Q: How does a small protein grip a surface where arginine and lysine side chains surround an exposed tryptophan and a histidine? That is the problem posed by this site on a cold shock domain-containing protein from Nocardia panacis.

The target sequence is: MATGTVWRWKPRNGTGVIKLDDADGTLVWFHLSNARGDLDIATIAEGLSVDVDVDAIPQGEYTCRARSVHRRN

The starting design, a 91-residue minibinder, is: NKAKRTVIVTYEFLYDIFMFLDQLDDKGETPEYVLEAIDIVSDMKIAMKDVRENKGSDVMSYELTDDEYKTLKKVAKRYYRENGEPPYFNN

Structure prediction before any mutation:
Amino acid sequence: MATGTVWRWKPRNGTGVIKLDDADGTLVWFHLSNARGDLDIATIAEGLSVDVDVDAIPQGEYTCRARSVHRRN
Amino acid sequence: NKAKRTVIVTYEFLYDIFMFLDQLDDKGETPEYVLEAIDIVSDMKIAMKDVRENKGSDVMSYELTDDEYKTLKKVAKRYYRENGEPPYFNN
Repeated sequence: MATGTVWRWKPRNGTGVIKLDDADGTLVWFHLSNARGDLDIATIAEGLSVDVDVDAIPQGEYTCRARSVHRRN
Repeated sequence: NKAKRTVIVTYEFLYDIFMFLDQLDDKGETPEYVLEAIDIVSDMKIAMKDVRENKGSDVMSYELTDDEYKTLKKVAKRYYRENGEPPYFNN
């Protein structure tokens, strides 16, 4: 699990980008279907602190994608 | 619109297609079929979450109307033309 902040959120598409707390500021793409716990369309917002299970190798313009996203504590 | 088609899709296909569609949206390349596809694939990704959690499978059958199928096929062809990967959602 990595830690980060929701950096961009598009509620129309249910998609967003998380900026990880690592030195490089890795960008991780996610969709609402990757959200877990109490994260949903009503609770996700830019600036939210999250824990991310980073899935795979970079896709397109993003370096990574999320397998799961959880609200940090 | 009333007729239904069943497609077989993988988790990876849905994820790849949806990221592609979201990127088109970021570039302002959102003709009507792209906006429709975003909605269709978003619903499919949500259904796939349930399949993965309940059955432990990365493959599912999903029912689409004829119009939804044509829209999905159109964006899949565009994706594969631009990214060079074969289609996986129906054979």

A: Charged groups give up water at a cost unless they find partners, while rings offer flat faces for close contact. The starting design meets this surface with its first and second helices. All the structures here are computed, and every verdict on binding comes from assessing those models, with nothing measured. Each step is compared with the parent sequence, the best design up to that point.

Q: What does D22R, in the binder's first helix, do?

A: Predicted affinity falls sharply. Binder D22 forms salt bridges with target R8 and K10 and hydrogen bonds with target N13, T15 and W29. The variant has no reliably modelled complex, so its contacts are unknown, but a long cation probably fits poorly where a short anion sat among positive charges.

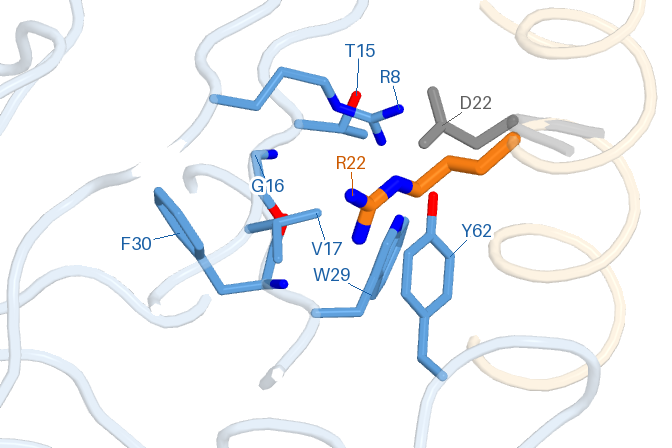
D22R overlaid on the parent's pose near target R8, T15 and W29, with the old side chain gray, the new one orange and target residues blue. In every panel, a dashed line is a polar contact in that particular model; only those that persist from model to model count as bonds in the text.

Q: And I46G, in the second helix?

A: This substitution is expected to reduce affinity. Binder I46 rests against target H31, whereas glycine only grazes target S33. Elsewhere, binder Y11 gains a hydrogen bond to target N34 as binder Y15 loses one, and contacts with target R12 and N13 disappear. Glycine likely leaves a gap and may loosen the helix.

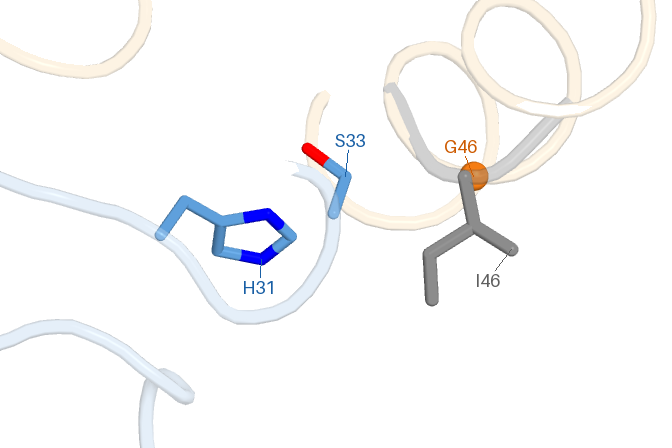
I46G beside target H31 and S33.

Q: What about I46M at the same position?

A: The predicted effect is positive. Methionine keeps the contact with target H31 and also reaches target S33, suggesting that a longer, unbranched nonpolar chain fits this surface better. I46M enters the parent sequence.

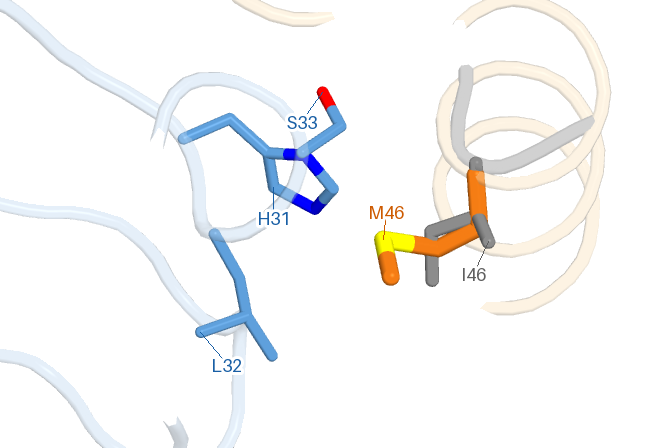
I46M with target H31, L32 and S33.

Q: How does E12N+S42A fare?

A: Predicted affinity falls. At binder position 12, a salt bridge with target R65 becomes a hydrogen bond, although the nearby like charge of target D55 stops being an issue. Binder S42 loses its hydrogen bond to target H31 on becoming alanine, and binder M46 also slips off that ring. A new hydrogen bond from binder K45 to target S33 apparently does not compensate. Either substitution could be responsible.

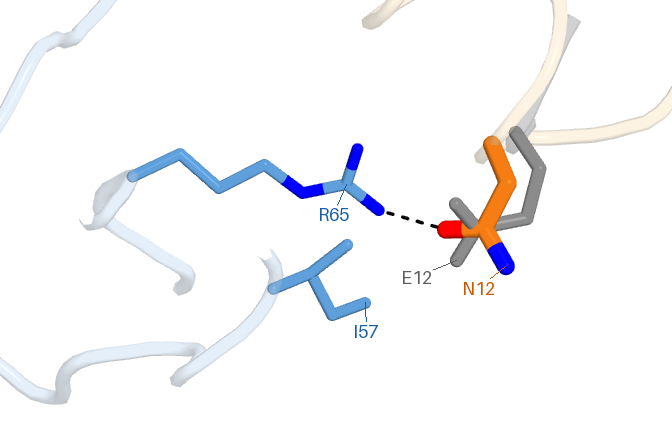
E12N near target I57 and R65.

Q: What happens with M19V+E53R, one substitution in each helix?

A: The pair is predicted to be strongly deleterious, and no dependable binding arrangement emerges. In the parent sequence, binder M19 lies against target W29 and R65, and binder E53 pairs with target R36. Valine may be too short, and the new arginine may repel its intended counterpart on the target, but this step cannot separate those explanations.

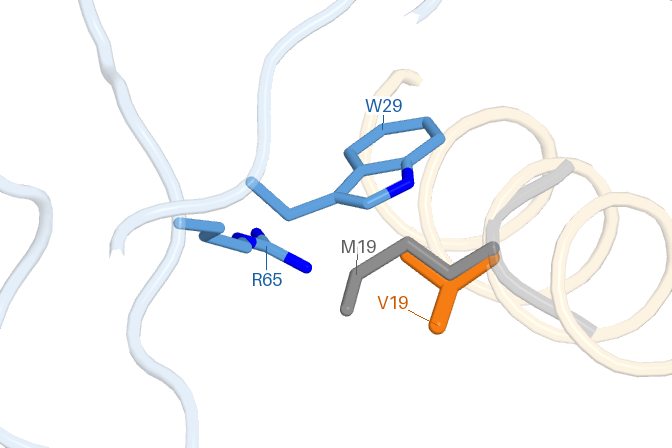
M19V superimposed on the parent's pose, with target W29 and R65.

Q: What of N91F, at the binder's C-terminus?

A: It is predicted to be neutral. Neither asparagine nor phenylalanine makes lasting contact with the target from this loop, so the added ring has no evident partner. The parent sequence keeps N91.

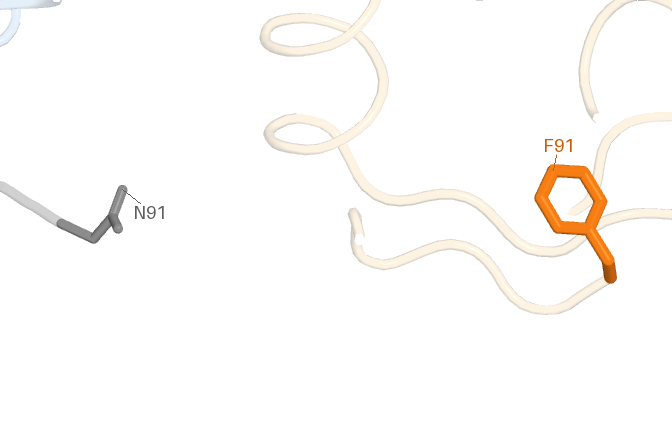
N91F with the old binder overlaid on the new pose and no target residue near enough to draw.

Q: Back in the first helix, what does D25L+D26Q do?

A: Predicted affinity drops steeply. Binder D25 makes a salt bridge with target K10 and a hydrogen bond with target N13, while binder D26 pairs with target R8 and K10. The variant cannot be placed on the target with confidence. Removing both negative charges plausibly leaves this basic patch poorly matched, though their individual shares are unknown.

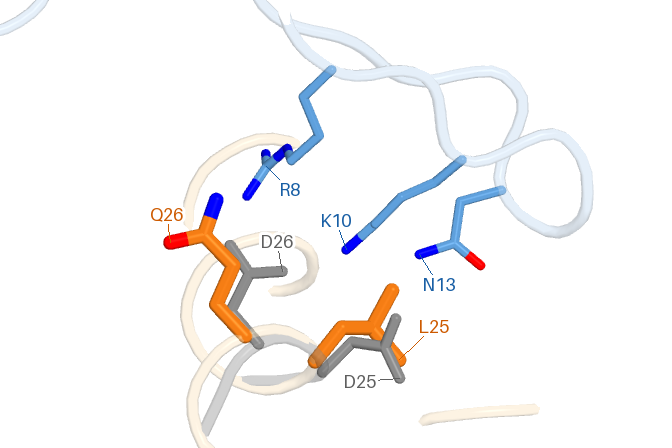
D25L+D26Q laid over the parent's pose beside target R8, K10 and N13.

Q: And Y15M?

A: Predicted affinity is essentially unchanged. Binder Y15 lies against target W29, N34 and R65, and hydrogen bonds to N34 and to the backbone of target W29 and A66. Methionine retains only the packing with W29 and R65, and some packing by binder D22 and M46 also goes. The tyrosine's hydrogen bonds therefore seem dispensable, perhaps because they barely repay the cost of shedding water. Y15 stays for now.

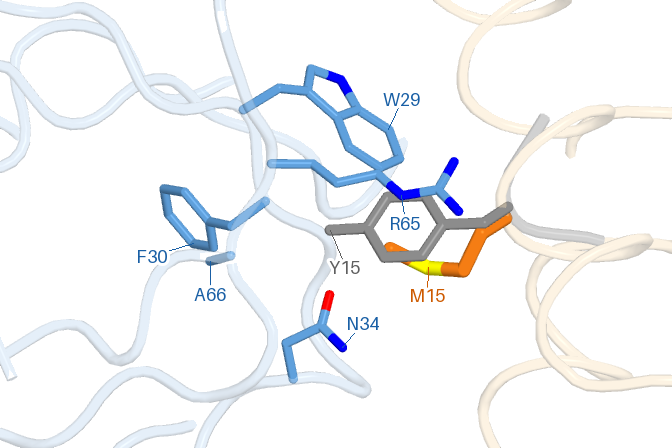
Y15M among target W29, F30, N34, R65 and A66.

Q: What follows from D22N, which swaps an acid for its amide?

A: The predicted effect is strongly negative. The complex becomes too uncertain to show what survives of binder D22's salt bridge with target K10 or its hydrogen bonds to target N13, T15 and W29. Asparagine is nearly the same size, so together with D22R this points to a need for the carboxylate's charge and hydrogen-bond acceptors.

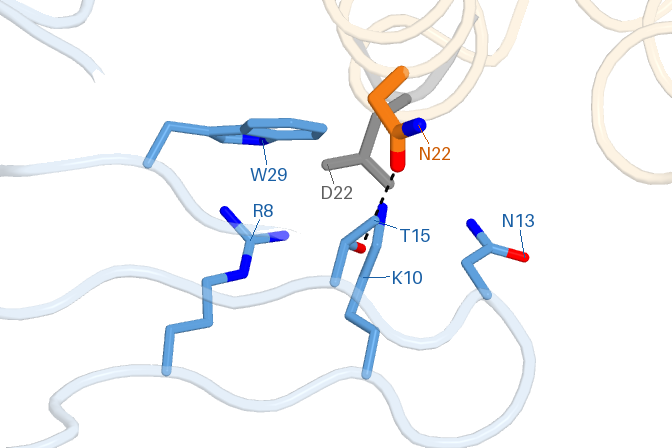
D22N with target R8, K10, N13, T15 and W29.

Q: How about P87S+N90G?

A: The predicted effect is negligible. Both positions lie in the binder's terminal loop and have no persistent contact with the target before or after. Any added flexibility there seems unimportant to the interface, and the pair is not carried forward.

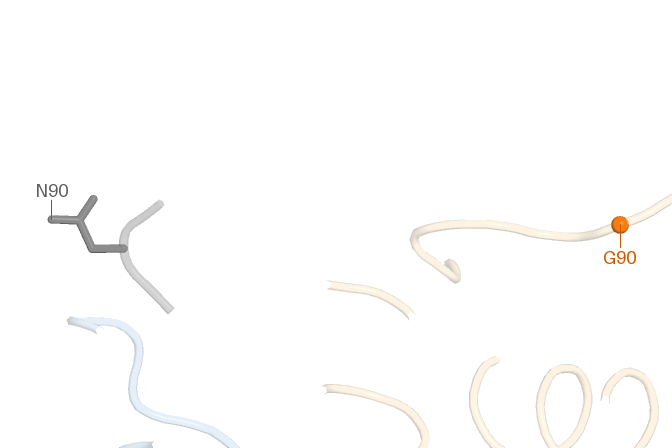
N90G, with the old binder superimposed on the new pose and no target residue within drawing range.

Q: What is the outcome of Y15V+D39Y?

A: This pair is expected to reduce affinity greatly. Valine at binder position 15 keeps contact only with target R65, giving up target W29, N34 and A66. Binder D39's salt bridge with target R12 gives way to a glancing tyrosine contact, though binder D25 now pairs with R12. The lost charge at 39 and the short, branched valine, which suits helices poorly, are both possible causes.

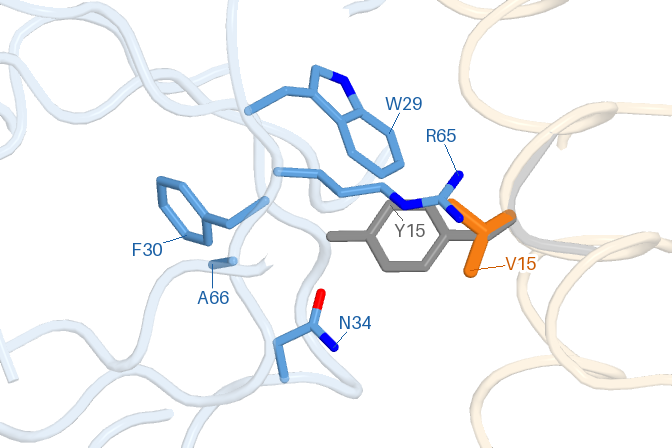
Y15V near target W29, N34, R65 and A66.

Q: And Y15D+M19F, a helical turn apart?

A: Predicted affinity rises. Binder D15 trades the tyrosine's packing and hydrogen bonds for a salt bridge with target R65. Binder F19 covers target W29 and R65, as methionine did, and also reaches target E61, while binder D22 loses its packing against W29. An acid suits the arginine, and an aromatic ring suits both tryptophan and arginine's flat end, but this step credits neither substitution alone. Both join the parent sequence.

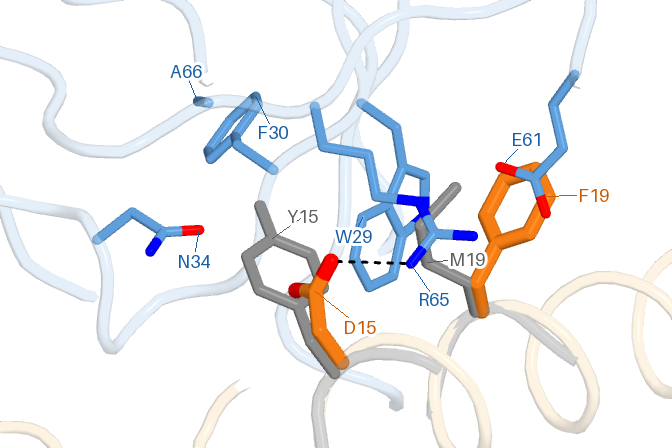
Y15D+M19F with target W29, N34, E61, R65 and A66.

Q: What does F18D+F19Y do to that design?

A: Predicted affinity falls a long way, and the modelling settles on no trustworthy complex. Binder F18 had covered target T15, W29 and H31, with binder F19 against target W29, E61 and R65. Burying an aspartate against those rings is likely costly, although the tyrosine's added hydroxyl could also interfere.

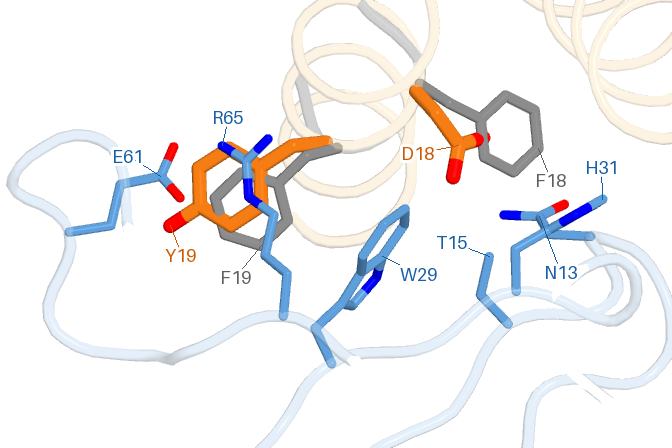
F18D+F19Y overlaid on the parent's pose, with target T15, W29, H31, E61 and R65.

Q: What about M46N?

A: It is predicted to be highly deleterious. Binder M46 sits snugly against target H31 and S33, while asparagine only brushes them. Read alongside glycine and isoleucine, this suggests that the position rewards nonpolar bulk and reach, which a short amide lacks.

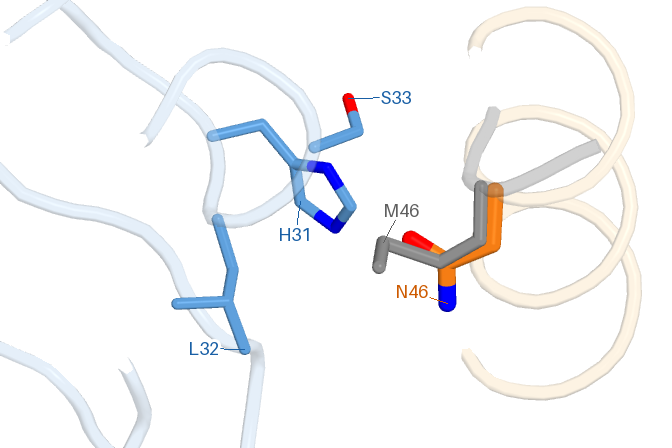
M46N next to target H31, L32 and S33.

Q: And L35D, also in the second helix?

A: The predicted effect is negative. Binder L35 makes only slight contact with target R12, and aspartate forms no stable contact at all, despite the nearby positive charge. The contacts do not explain the loss well; aspartate may simply support the helix less well than leucine.

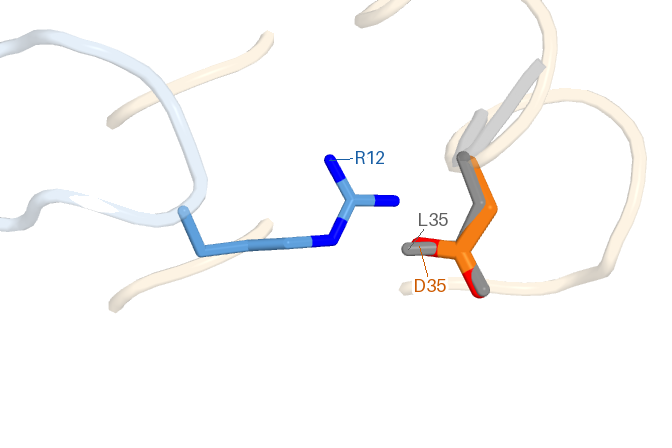
L35D near target R12.

Q: How does Y11L+E53A turn out?

A: The combination is expected to reduce affinity. Binder Y11 lightly touches target N34, D55, A66 and R67, and binder E53 has a salt bridge with target R36; neither replacement keeps a regular contact. Binder F19 also shifts from target R65 toward target Q59, G60 and Y62. The lost salt bridge is a plausible cause, but the tyrosine's part cannot be excluded.

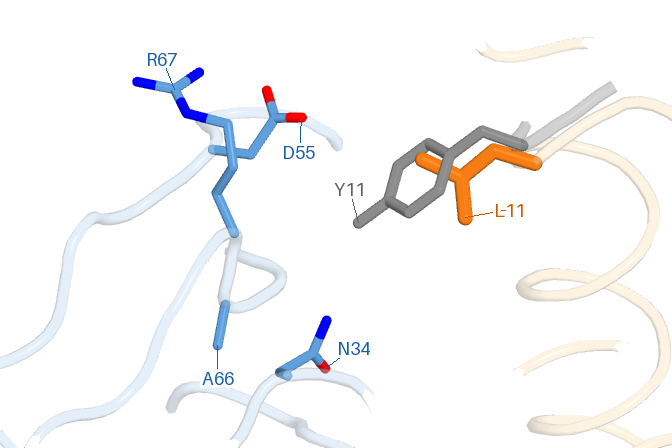
Y11L with target N34, D55, A66 and R67.

Q: What does F19I do?

A: Predicted affinity falls. Isoleucine still meets target W29 and R65 and touches target Q59 in place of E61, while the backbone of binder L35 gains a hydrogen bond to target R12. With such similar partners, shape may matter: a branched aliphatic chain cannot offer the flat face of a ring.

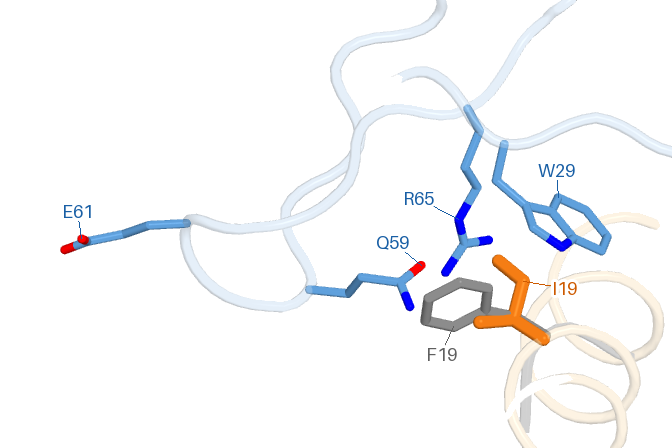
F19I among target W29, Q59, E61 and R65.

Q: And F19M, which restores the starting residue?

A: The reversion is predicted to be deleterious. Methionine contacts target W29 and R65, with target T63 replacing E61. Because binder D15 is unchanged, this step isolates a benefit from phenylalanine in this background. Both nonaromatic replacements fall short, which supports a role for the ring, and F19 stays.

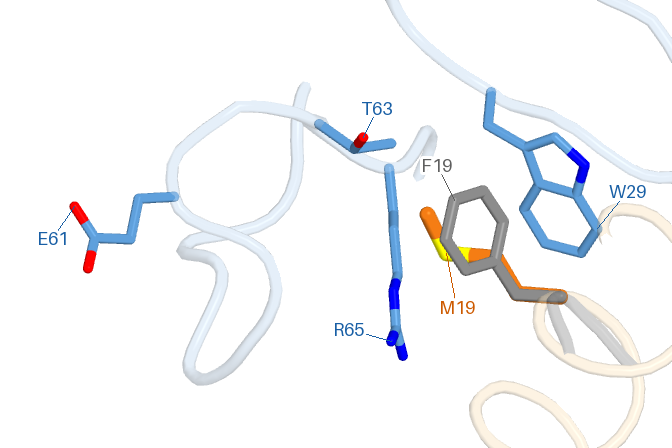
F19M beside target W29, E61, T63 and R65.

Q: What about the same substitution one position earlier, F18M?

A: It is expected to enhance affinity. Methionine covers the same target residues as binder F18 did: T15, W29 and H31. Meanwhile binder D22 regains a salt bridge with target R8, and binder M46 comes against target L32. The flexible chain may let the helices settle more closely, though that is an inference. F18M is carried forward.

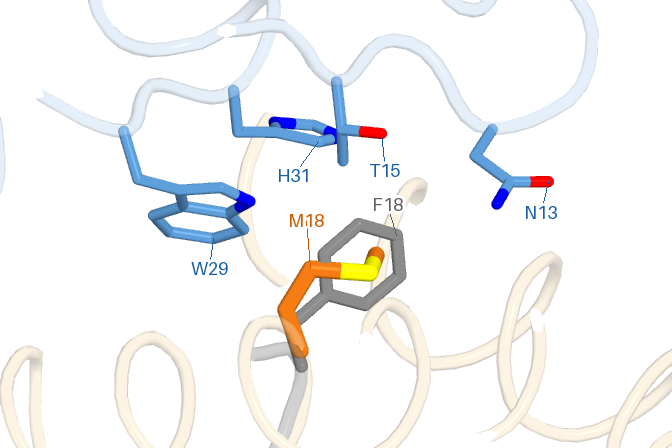
F18M with target N13, T15, W29 and H31.

Q: Which design is best overall?

A: The one carrying Y15D+F18M+M19F+I46M. Its interface is modelled with confidence, and its predicted affinity is far above that of the starting design.

Its sequence is: NKAKRTVIVTYEFLDDIMFFLDQLDDKGETPEYVLEAIDIVSDMKMAMKDVRENKGSDVMSYELTDDEYKTLKKVAKRYYRENGEPPYFNN

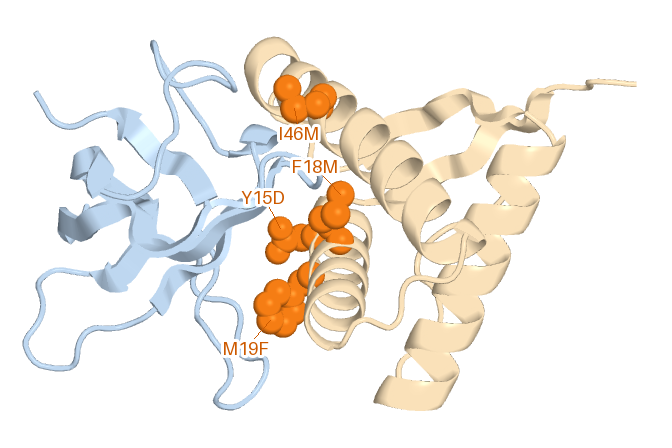
The whole final complex, with the target pale blue, the binder pale orange and side chains that differ from the start as orange spheres.

Q: What does this target want from a binder?

A: The predictions favor a nonpolar center bordered by well-placed acids. On the binder, the center works best with flexible methionine at 18 over target T15, W29 and H31, phenylalanine at 19 against target W29 and R65, and methionine at 46 along target L32 and S33.

Among the binder's acids, the clearest case is D22, which pairs with target R8 and K10 and hydrogen bonds to their neighbors. Binder D25 and D26 serve the same patch, D15 and D16 face target R65, D39 meets target R12, and E53 meets target R36. Support for these is less direct, coming from paired substitutions or modelled contacts alone, as it does for binder S42's hydrogen bond to target H31. Position 15 is more forgiving, since methionine does about as well as tyrosine there.

The predictions argue against neutralizing or reversing the charge at binder position 22, stripping the acids from 25 and 26 together, putting glycine or a short polar residue at 46, or replacing the ring at 19 with an aliphatic chain. They give no support to adding acids indiscriminately: aspartate at 35 finds no partner, and aspartate at 18 belongs to a strongly disfavored pair. The substitutions tried in the terminal loop bring no predicted gain.